# Mutating a helical minibinder against an AraC-type ligand-binding domain protein

The target was an AraC-type transcription regulator ligand-binding domain-containing protein from Botryosphaeriaceae.

Target sequence, possibly a single domain: MADAPAAHEPEFHRFEPTSDTPNSVMPVLVYRNAFSTTMPIGEVRNILHTNRWLPDPIAETNKTPLFQSTTHELHAVVRGRCQLLVGGTQYGPPPGMMIYLSAGDMVVYPAGVSHCVVNSENFEFITFRPERSNKRDNVEPRAFSPKEMKGLQKNISKVVCPKYDPLAGKEGPLVEIWRVATIQENIATSWW

Starting binder sequence: DRAALEARMEPIFREIVRYRRRALRSADPERDKAVVRALLDRLFKLGARSGLWERLSAKYLGR

Backbone model:
């Protein structure tokens, strides 16, 4: 019945704080088949830039989990495929979730959510951050003291929600999903 | 589809309101808080992309 493909409706996954990773109330978003695999990289960059996601000049593959406390991140897969470990470390508790990506997919990590590439084949990706966000700080999960964890969580909560979905723009799914997640958390924390 | 989804979401909001009304008299606030978080999680999974969340949240919770 619906004629439009679901290519721009992201899958979403939420991750609770763990003992070593703050994670986020905002879900990780996975956009399957976000771009044609034959689209030139410059055109991918132009589309995302139009929606205020700015290219990061360095694309990195990290084999051990890292999260940002200062910014959200977007990774667009331009070649190959990968297996990601998201929202936790290899051993936990609880261990992170495995997410598989292939060329044409992209993933958006909210600030606080750890991620790394645990396996890959011919994998290349390009990276973006929201316009006006702070630079990446590349934090490793570890046993943070309660004071350190509260400080990370405070900084993560100050990272501005983007006004534009990377593909659909102003009224797209990221904006709605992350706004709802924020409203829900405000209800849960201010109630009692 | 939208009306059916709203009909599934509204009882969950009403249950959250019942917990809210009793919050100051709760015998086990931490358990009640966990129940409310589970109900909110059900609403998120059910309708985060529905376009209904903000209206229903305002209707039931004033937010």
């Amino acid at each position: 019945m619906a004629d439009a493909p679901a290519a721009h409706e992201p899958e979403f996954h939420r991750f609770e704080p763990t003992s070593d990773t703050p994670n986020s109330v905002m879900p990780v978003l996975v956009y399957r088949n976000a771009f044609s695999t034959t689209m030139p990289i410059g055109e991918v960059r132009n589309i995302l830039h139009t929606n205020r996601w700015l290219p990061d000049p360095i694309a990195e593959t990290n084999k051990t989990p890292l999260f940002q406390s200062t910014t959200h991140e977007l990774h667009a897969v331009v070649r190959g495929r990968c297996q990601l470990l998201v929202g936790g470390t290899q051993y936990g508790p609880p261990p992170g979730m495995m997410i598989y990506l292939s060329a044409g997919d992209m993933v958006v990590y909210p600030a606080g959510v750890s991620h790394c590439v645990v396996n890959s084949e011919n994998f290349e990706f390009i990276t973006f951050r929201p316009e006006r966000s702070n630079k990446r700080d590349n934090v490793e999960p570890r046993a943070f003291s309660p004071k350190e964890m509260k400080g990370l969580q405070k900084n993560i909560s100050k990272v501005v929600c983007p006004k534009y979905d990377p593909l659909a723009g102003k009224e797209g799914p990221l904006v709605e999903i992350w706004r709802v997640a924020t409203i829900q958390e405000n209800i849960a924390t201010s109630w009692w | 589809d939208r009306a059916a989804l709203e009909a599934r979401m509204e009882p969950i909001f009403r249950e959250i309101v019942r917990y809210r009304r009793r919050a100051l008299r709760s015998a086990d606030p931490e358990r009640d808080k966990a129940v409310v978080r589970a109900l909110l999680d059900r609403l998120f999974k059910l309708g985060a992309r529905s376009g209904l969340w903000e209206r229903l949240s305002a209707k039931y919770l004033g937010r």

The starting design, a 63-residue minibinder with three helices, lay against the target helix spanning E176 to A188 and the tail beyond it. Binder L40 and W53 rested on that helix, while F44 reached between it and target F12, R14 and P27. Binder helices 1 and 2 met the tail's W191 and W192. Salt bridges joined binder R37 to target E185, D41 to R14, R49 to E9 and E176, and E54 to R179.

All structures here were computed, so every effect on binding is a prediction rather than a measurement. Each mutant was made from, and compared with, the best design up to that point, called the reference.

## S57A

S57A, in helix 3, was predicted to be beneficial and became the reference. The serine had only grazed target I183 and I187, and alanine made no lasting contact. Removing a hydroxyl beside two hydrophobic side chains may have helped, as may alanine's preference for helices.

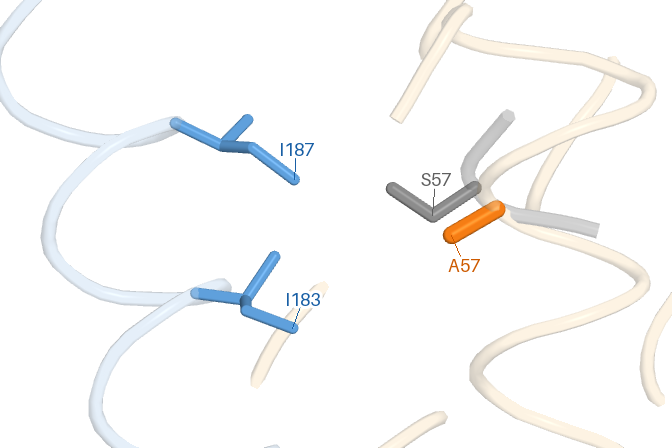
S57A beside target I183 and I187, with the old side chain gray, the new one orange and target residues blue. Dashes in these pictures mark polar contacts in a single prediction; the text counts only contacts that most of the models share.

## R20G, F44W and G51S

Together, R20G, F44W and G51S gave a large predicted loss. In the reference, R20 touched target W191, G51 made a backbone hydrogen bond to target E176, and F44 occupied a largely hydrophobic pocket. The mutant could not be placed reliably. Tryptophan may have been too bulky, or glycine may have loosened helix 1, but the effects were not separated.

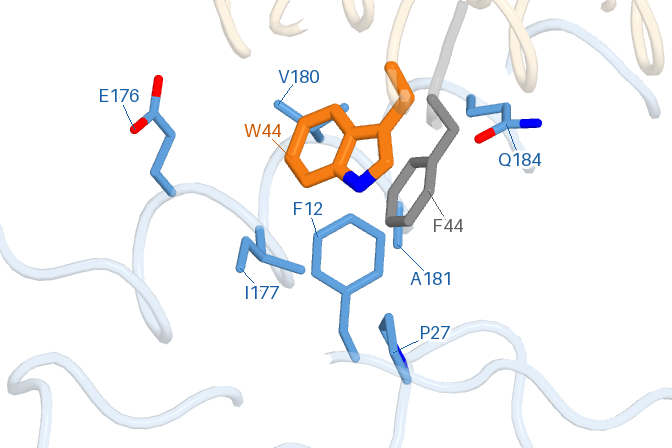
F44W, overlaid on the earlier pose, among target F12, P27, I177, V180 and A181.

## A48F

Predicted affinity decreased with A48F, in the loop after helix 2. Alanine had touched target V180, whereas phenylalanine reached F12 and I177. Neighboring binder R49 lost its salt bridge to target E9 and its contact with P173, suggesting that fitting the ring disturbed the loop.

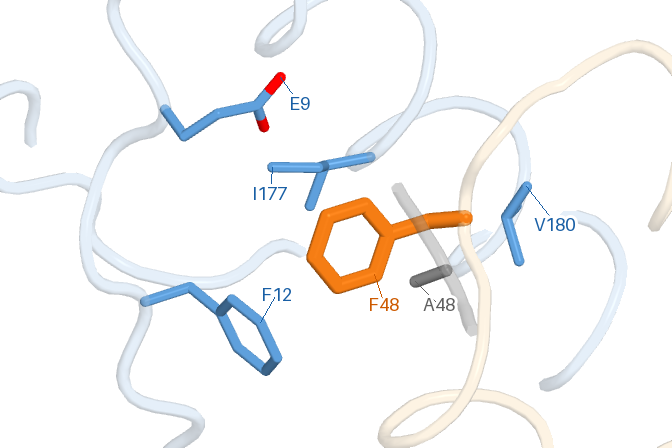
A48F with target E9, F12, I177 and V180.

## A23I, L40S and E54R

The predicted effect of A23I, L40S and E54R was strongly negative. Previously, A23 had met target W192, L40 had covered target Q184 and A188, and E54 had paired with target R179. No dependable binding mode emerged. Lost hydrophobic surface and charge reversal were both plausible causes.

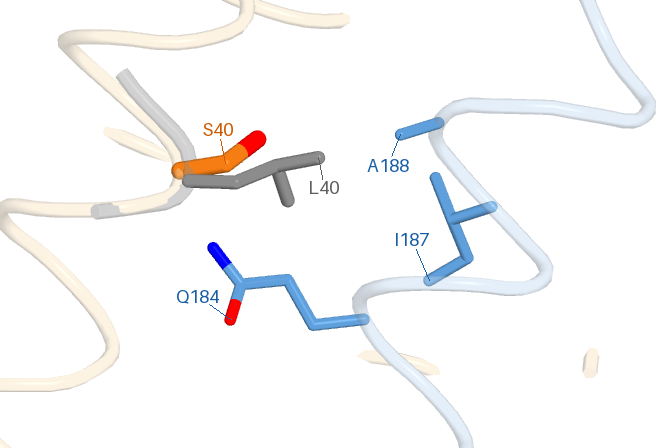
L40S with target Q184, I187 and A188.

## I16F

I16F, in helix 1, was predicted to be deleterious. Isoleucine had rested against target W191, but phenylalanine met I187 instead. The larger ring may have been a poorer fit beside the target's tail.

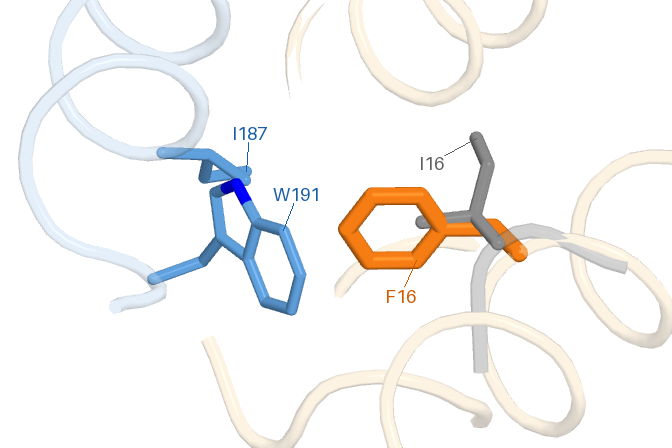
I16F with target I187 and W191.

## D32M

D32M, in helix 2, brought a predicted gain and was carried forward. Neither side chain steadily touched the target, so any benefit was probably indirect. Binder R20 and L61 gained hydrogen bonds to target W191, and R20 also reached W192, while binder R63 lost its bond to target S190.

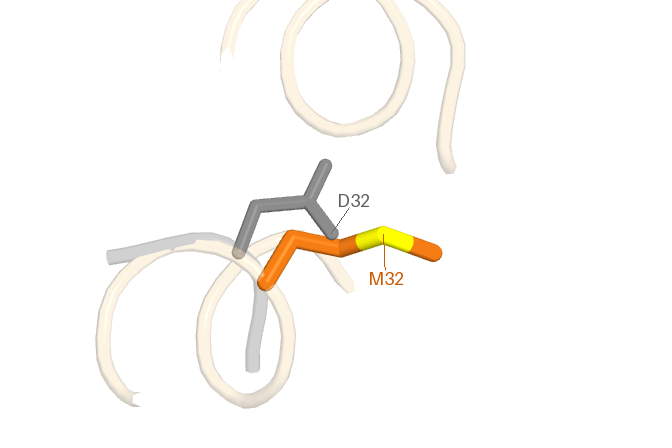
D32M, with no target residue near enough to draw.

## R37D, R49S and R63Y

Combining R37D, R49S and R63Y decreased predicted affinity. Replacing R37 and R49 removed salt bridges to target E185, E9 and E176, although S49 still hydrogen-bonded to E9. Y63 lay against target I183 and I187 but lacked arginine's hydrogen bond to N186. Removing positive charge opposite acidic residues was a likely cost, though no mutation was isolated.

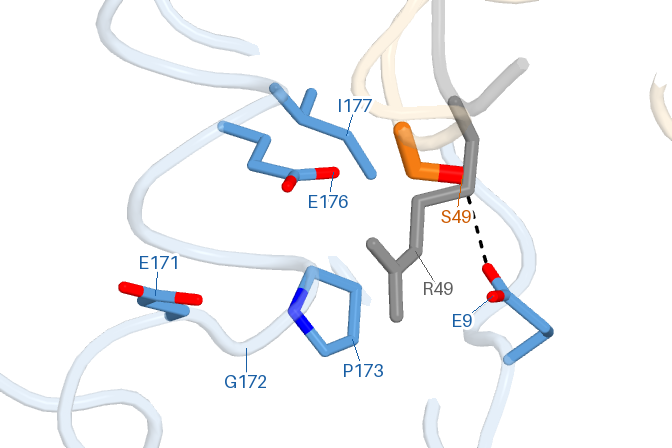
R49S with target E9, P173, E176 and I177.

## A48F on the D32M background

Made on the updated reference, A48F gave a large predicted loss. The ring kept alanine's contact with target V180 and added F12 and I177, but binder R49 lost its packing against I177, and binder E54 its packing against target R179. Again, the added bulk seemed to unsettle nearby residues.

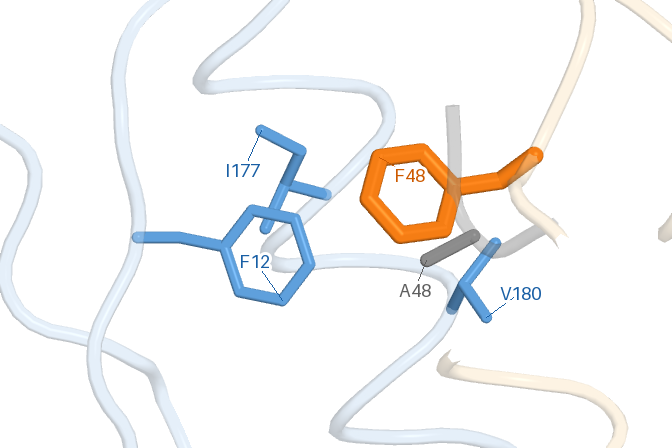
A48F with target F12, I177 and V180.

## E54R

On its own, E54R in helix 3 had a negative predicted effect. Glutamate had formed a salt bridge with target R179, whereas arginine put two positive charges together. A new salt bridge to target E176 apparently did not compensate.

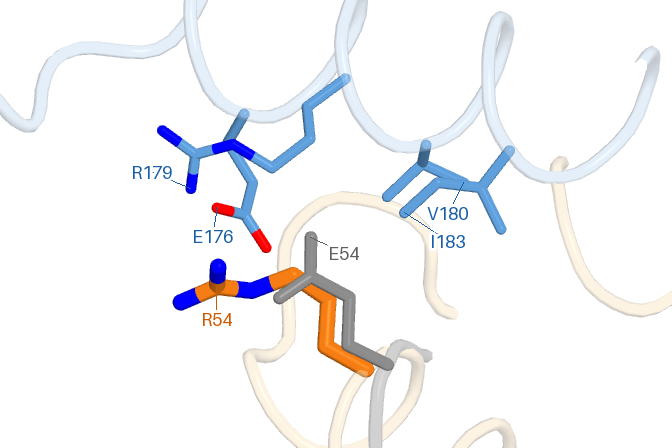
E54R with target E176, R179, V180 and I183.

## R31P, A48F and E54R

With R31P, A48F and E54R together, predicted affinity increased, and all three entered the reference. Position 31, in helix 2, made no stable target contact before or after. F48 extended alanine's contact with target V180 to F12, E176 and I177, while R54 gave up the salt bridge and faced the like charge of target R179. Binder S50 gained hydrogen bonds to target E176 and contact with R179.

A48F and E54R had each been unfavorable alone on the same background, so the effects were not additive. Proline may have shifted helix 2, or the other two mutations may have accommodated each other. None could be credited individually.

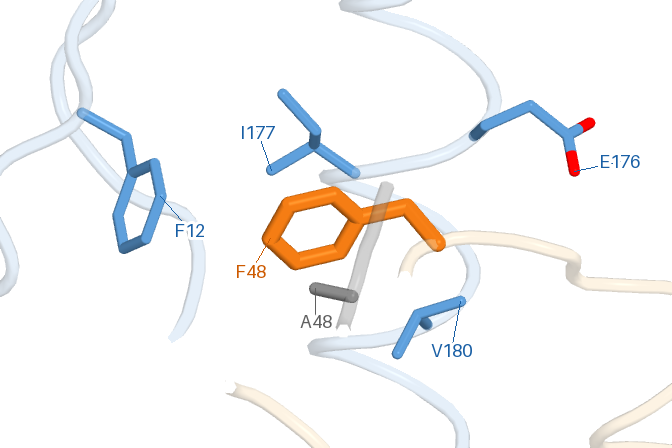
A48F with target F12, E176, I177 and V180.

## L61W

L61W, in helix 3, was predicted to be strongly deleterious. Tryptophan retained leucine's contact with target I187 and added W191. However, binder L40 lost target I187 and A188, and binder D41 lost its hydrogen bond to Q184. Bulk at the edge may have pried the center loose.

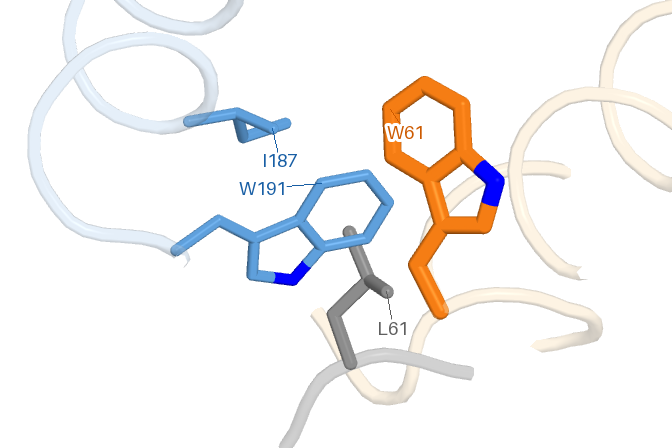
L61W with target I187 and W191.

## R49H

The loop mutation R49H had a positive predicted effect and was kept. By this stage the arginine had no salt bridges to the target and only brushed its E176 and V180, as did histidine. The contacts did not explain the gain.

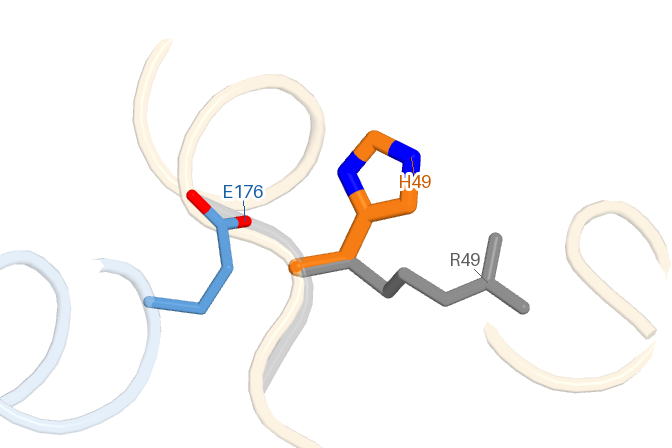
R49H near target E176.

## D41L

Predicted affinity decreased sharply with D41L, in helix 2. Aspartate had hydrogen-bonded to target Q184, whereas leucine merely skimmed Q184 and R14. A nonpolar side chain probably suited these polar neighbors poorly.

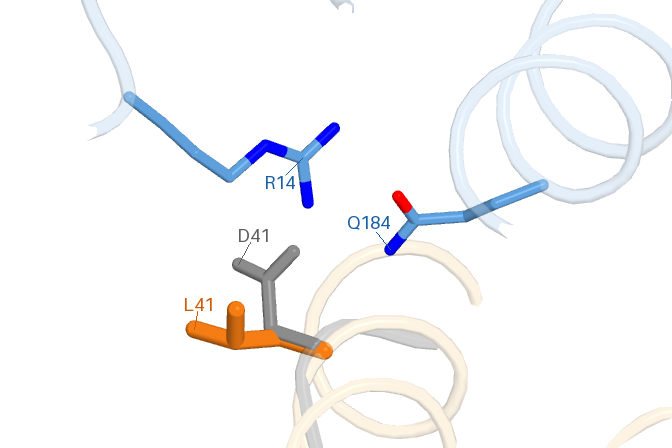
D41L with target R14 and Q184.

## F44H

A large predicted loss followed F44H, in helix 2. Phenylalanine had nestled among target F12, R14, V180, A181 and Q184, and with histidine the binder's placement became uncertain. The smaller, more polar ring presumably could not fill this pocket as well.

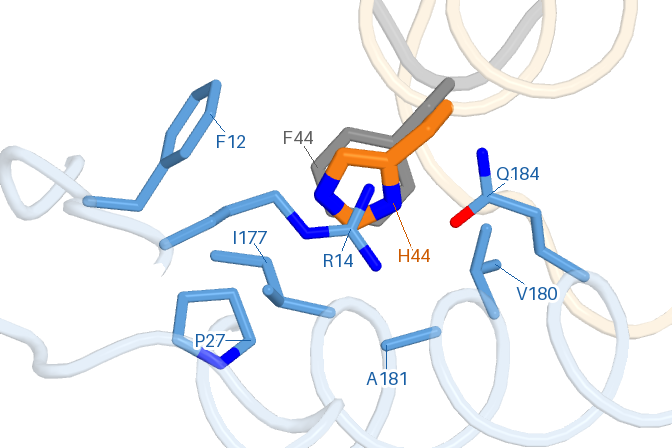
F44H, overlaid on the earlier pose, among target F12, R14, V180, A181 and Q184.

## D41S

D41S was predicted to be deleterious, though less so than D41L. Serine made only glancing contact with target Q184 in place of aspartate's hydrogen bond, and binder W53 lost target I187. Polarity alone seemed insufficient, pointing to aspartate's reach or charge.

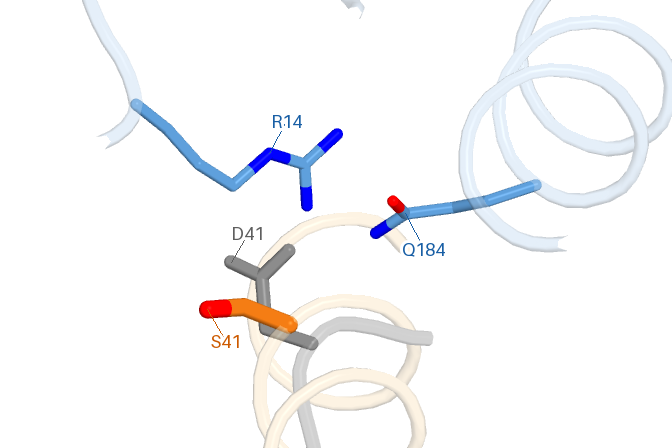
D41S with target R14 and Q184.

## W53F

For W53F, in helix 3, the predicted effect was strongly negative. Both rings touched target V180, I183, Q184 and I187, so their partners alone did not explain the loss. Binder D41 switched from target Q184 to R14, hinting that the smaller ring let the interface shift.

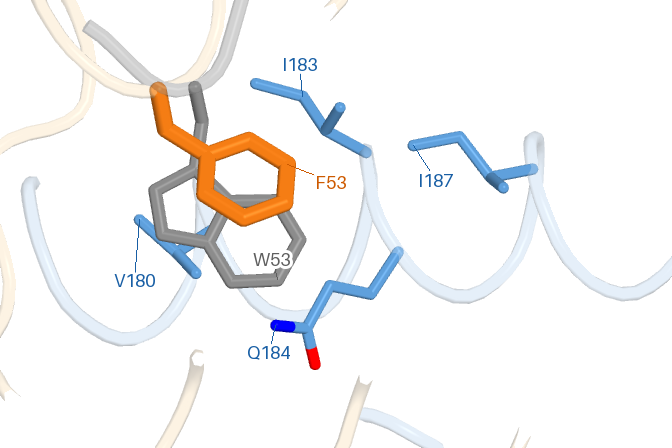
W53F with target V180, I183, Q184 and I187.

## F48D

F48D greatly decreased predicted affinity. The loop phenylalanine had touched target F12, E176, I177 and V180, and aspartate held none of them. Binder S50 also lost its backbone hydrogen bond to E176. A negative charge was probably ill suited to a hydrophobic patch bordered by glutamate.

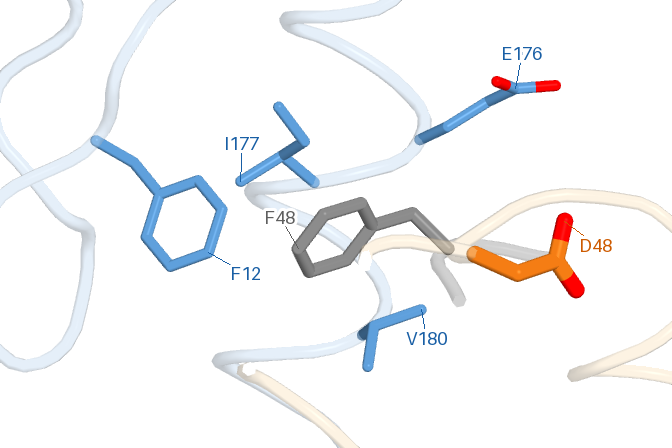
F48D with target F12, E176, I177 and V180.

## L40Q, F44V and A57V

The mutant carrying L40Q, F44V and A57V showed a large predicted loss. L40 had covered target Q184, I187 and A188, F44 had filled its pocket, and A57 had lightly touched target I187. No convincing complex was obtained. Weakening two central hydrophobic contacts was a likely cause, but individual contributions remained unknown.

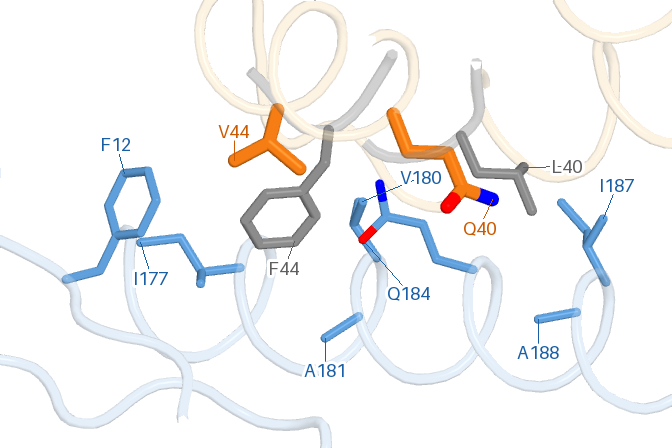
F44V and L40Q with target F12, V180, A181, Q184, I187 and A188.

## The final design

The best design carried R31P, D32M, A48F, R49H, E54R and S57A. It showed a large predicted gain over the start, and its interface was modeled with confidence.

Final binder sequence: DRAALEARMEPIFREIVRYRRRALRSADPEPMKAVVRALLDRLFKLGFHSGLWRRLAAKYLGR

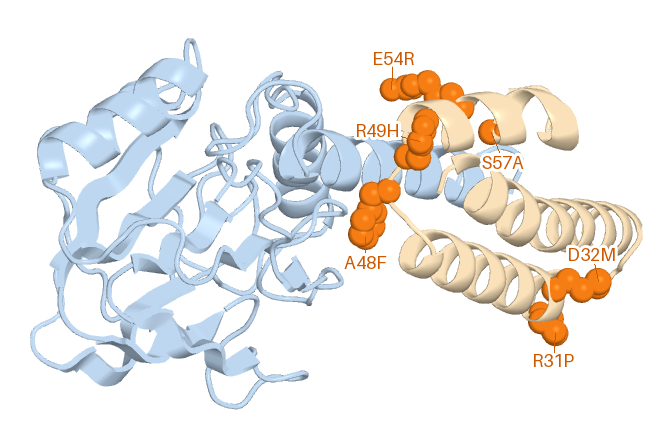
The final complex, with the target pale blue, the binder pale orange and side chains that differ from the start as orange spheres.

## What this target wants from a binder

The predictions favored hydrophobic coverage of the target helix from I177 to A188 and of nearby F12. Binder L40, F44, F48 and W53 supplied it. Single mutations supported phenylalanine over histidine at 44 and tryptophan over phenylalanine at 53, whereas L40 was changed only in combinations. Phenylalanine at 48 was much preferred to aspartate, but it replaced alanine favorably only alongside R31P and E54R.

Around this core, the favored design placed polar groups opposite polar partners: binder D41 at target Q184, S50 at E176 and R37 at E185. Of these, only D41 was tested alone. Binder R20, A23 and K33 covered the target's tail tryptophans. Alanine at 57, methionine at 32 and histidine at 49 were also favored despite little or no direct contact.

The predictions argued against smaller or more polar side chains in the aromatic core, leucine or serine at 41, bulky rings at 16 and 61, and removing the arginines at 37, 49 and 63 together. They also disfavored introducing A48F or E54R singly, since the value of each depended on the mutations accompanying it.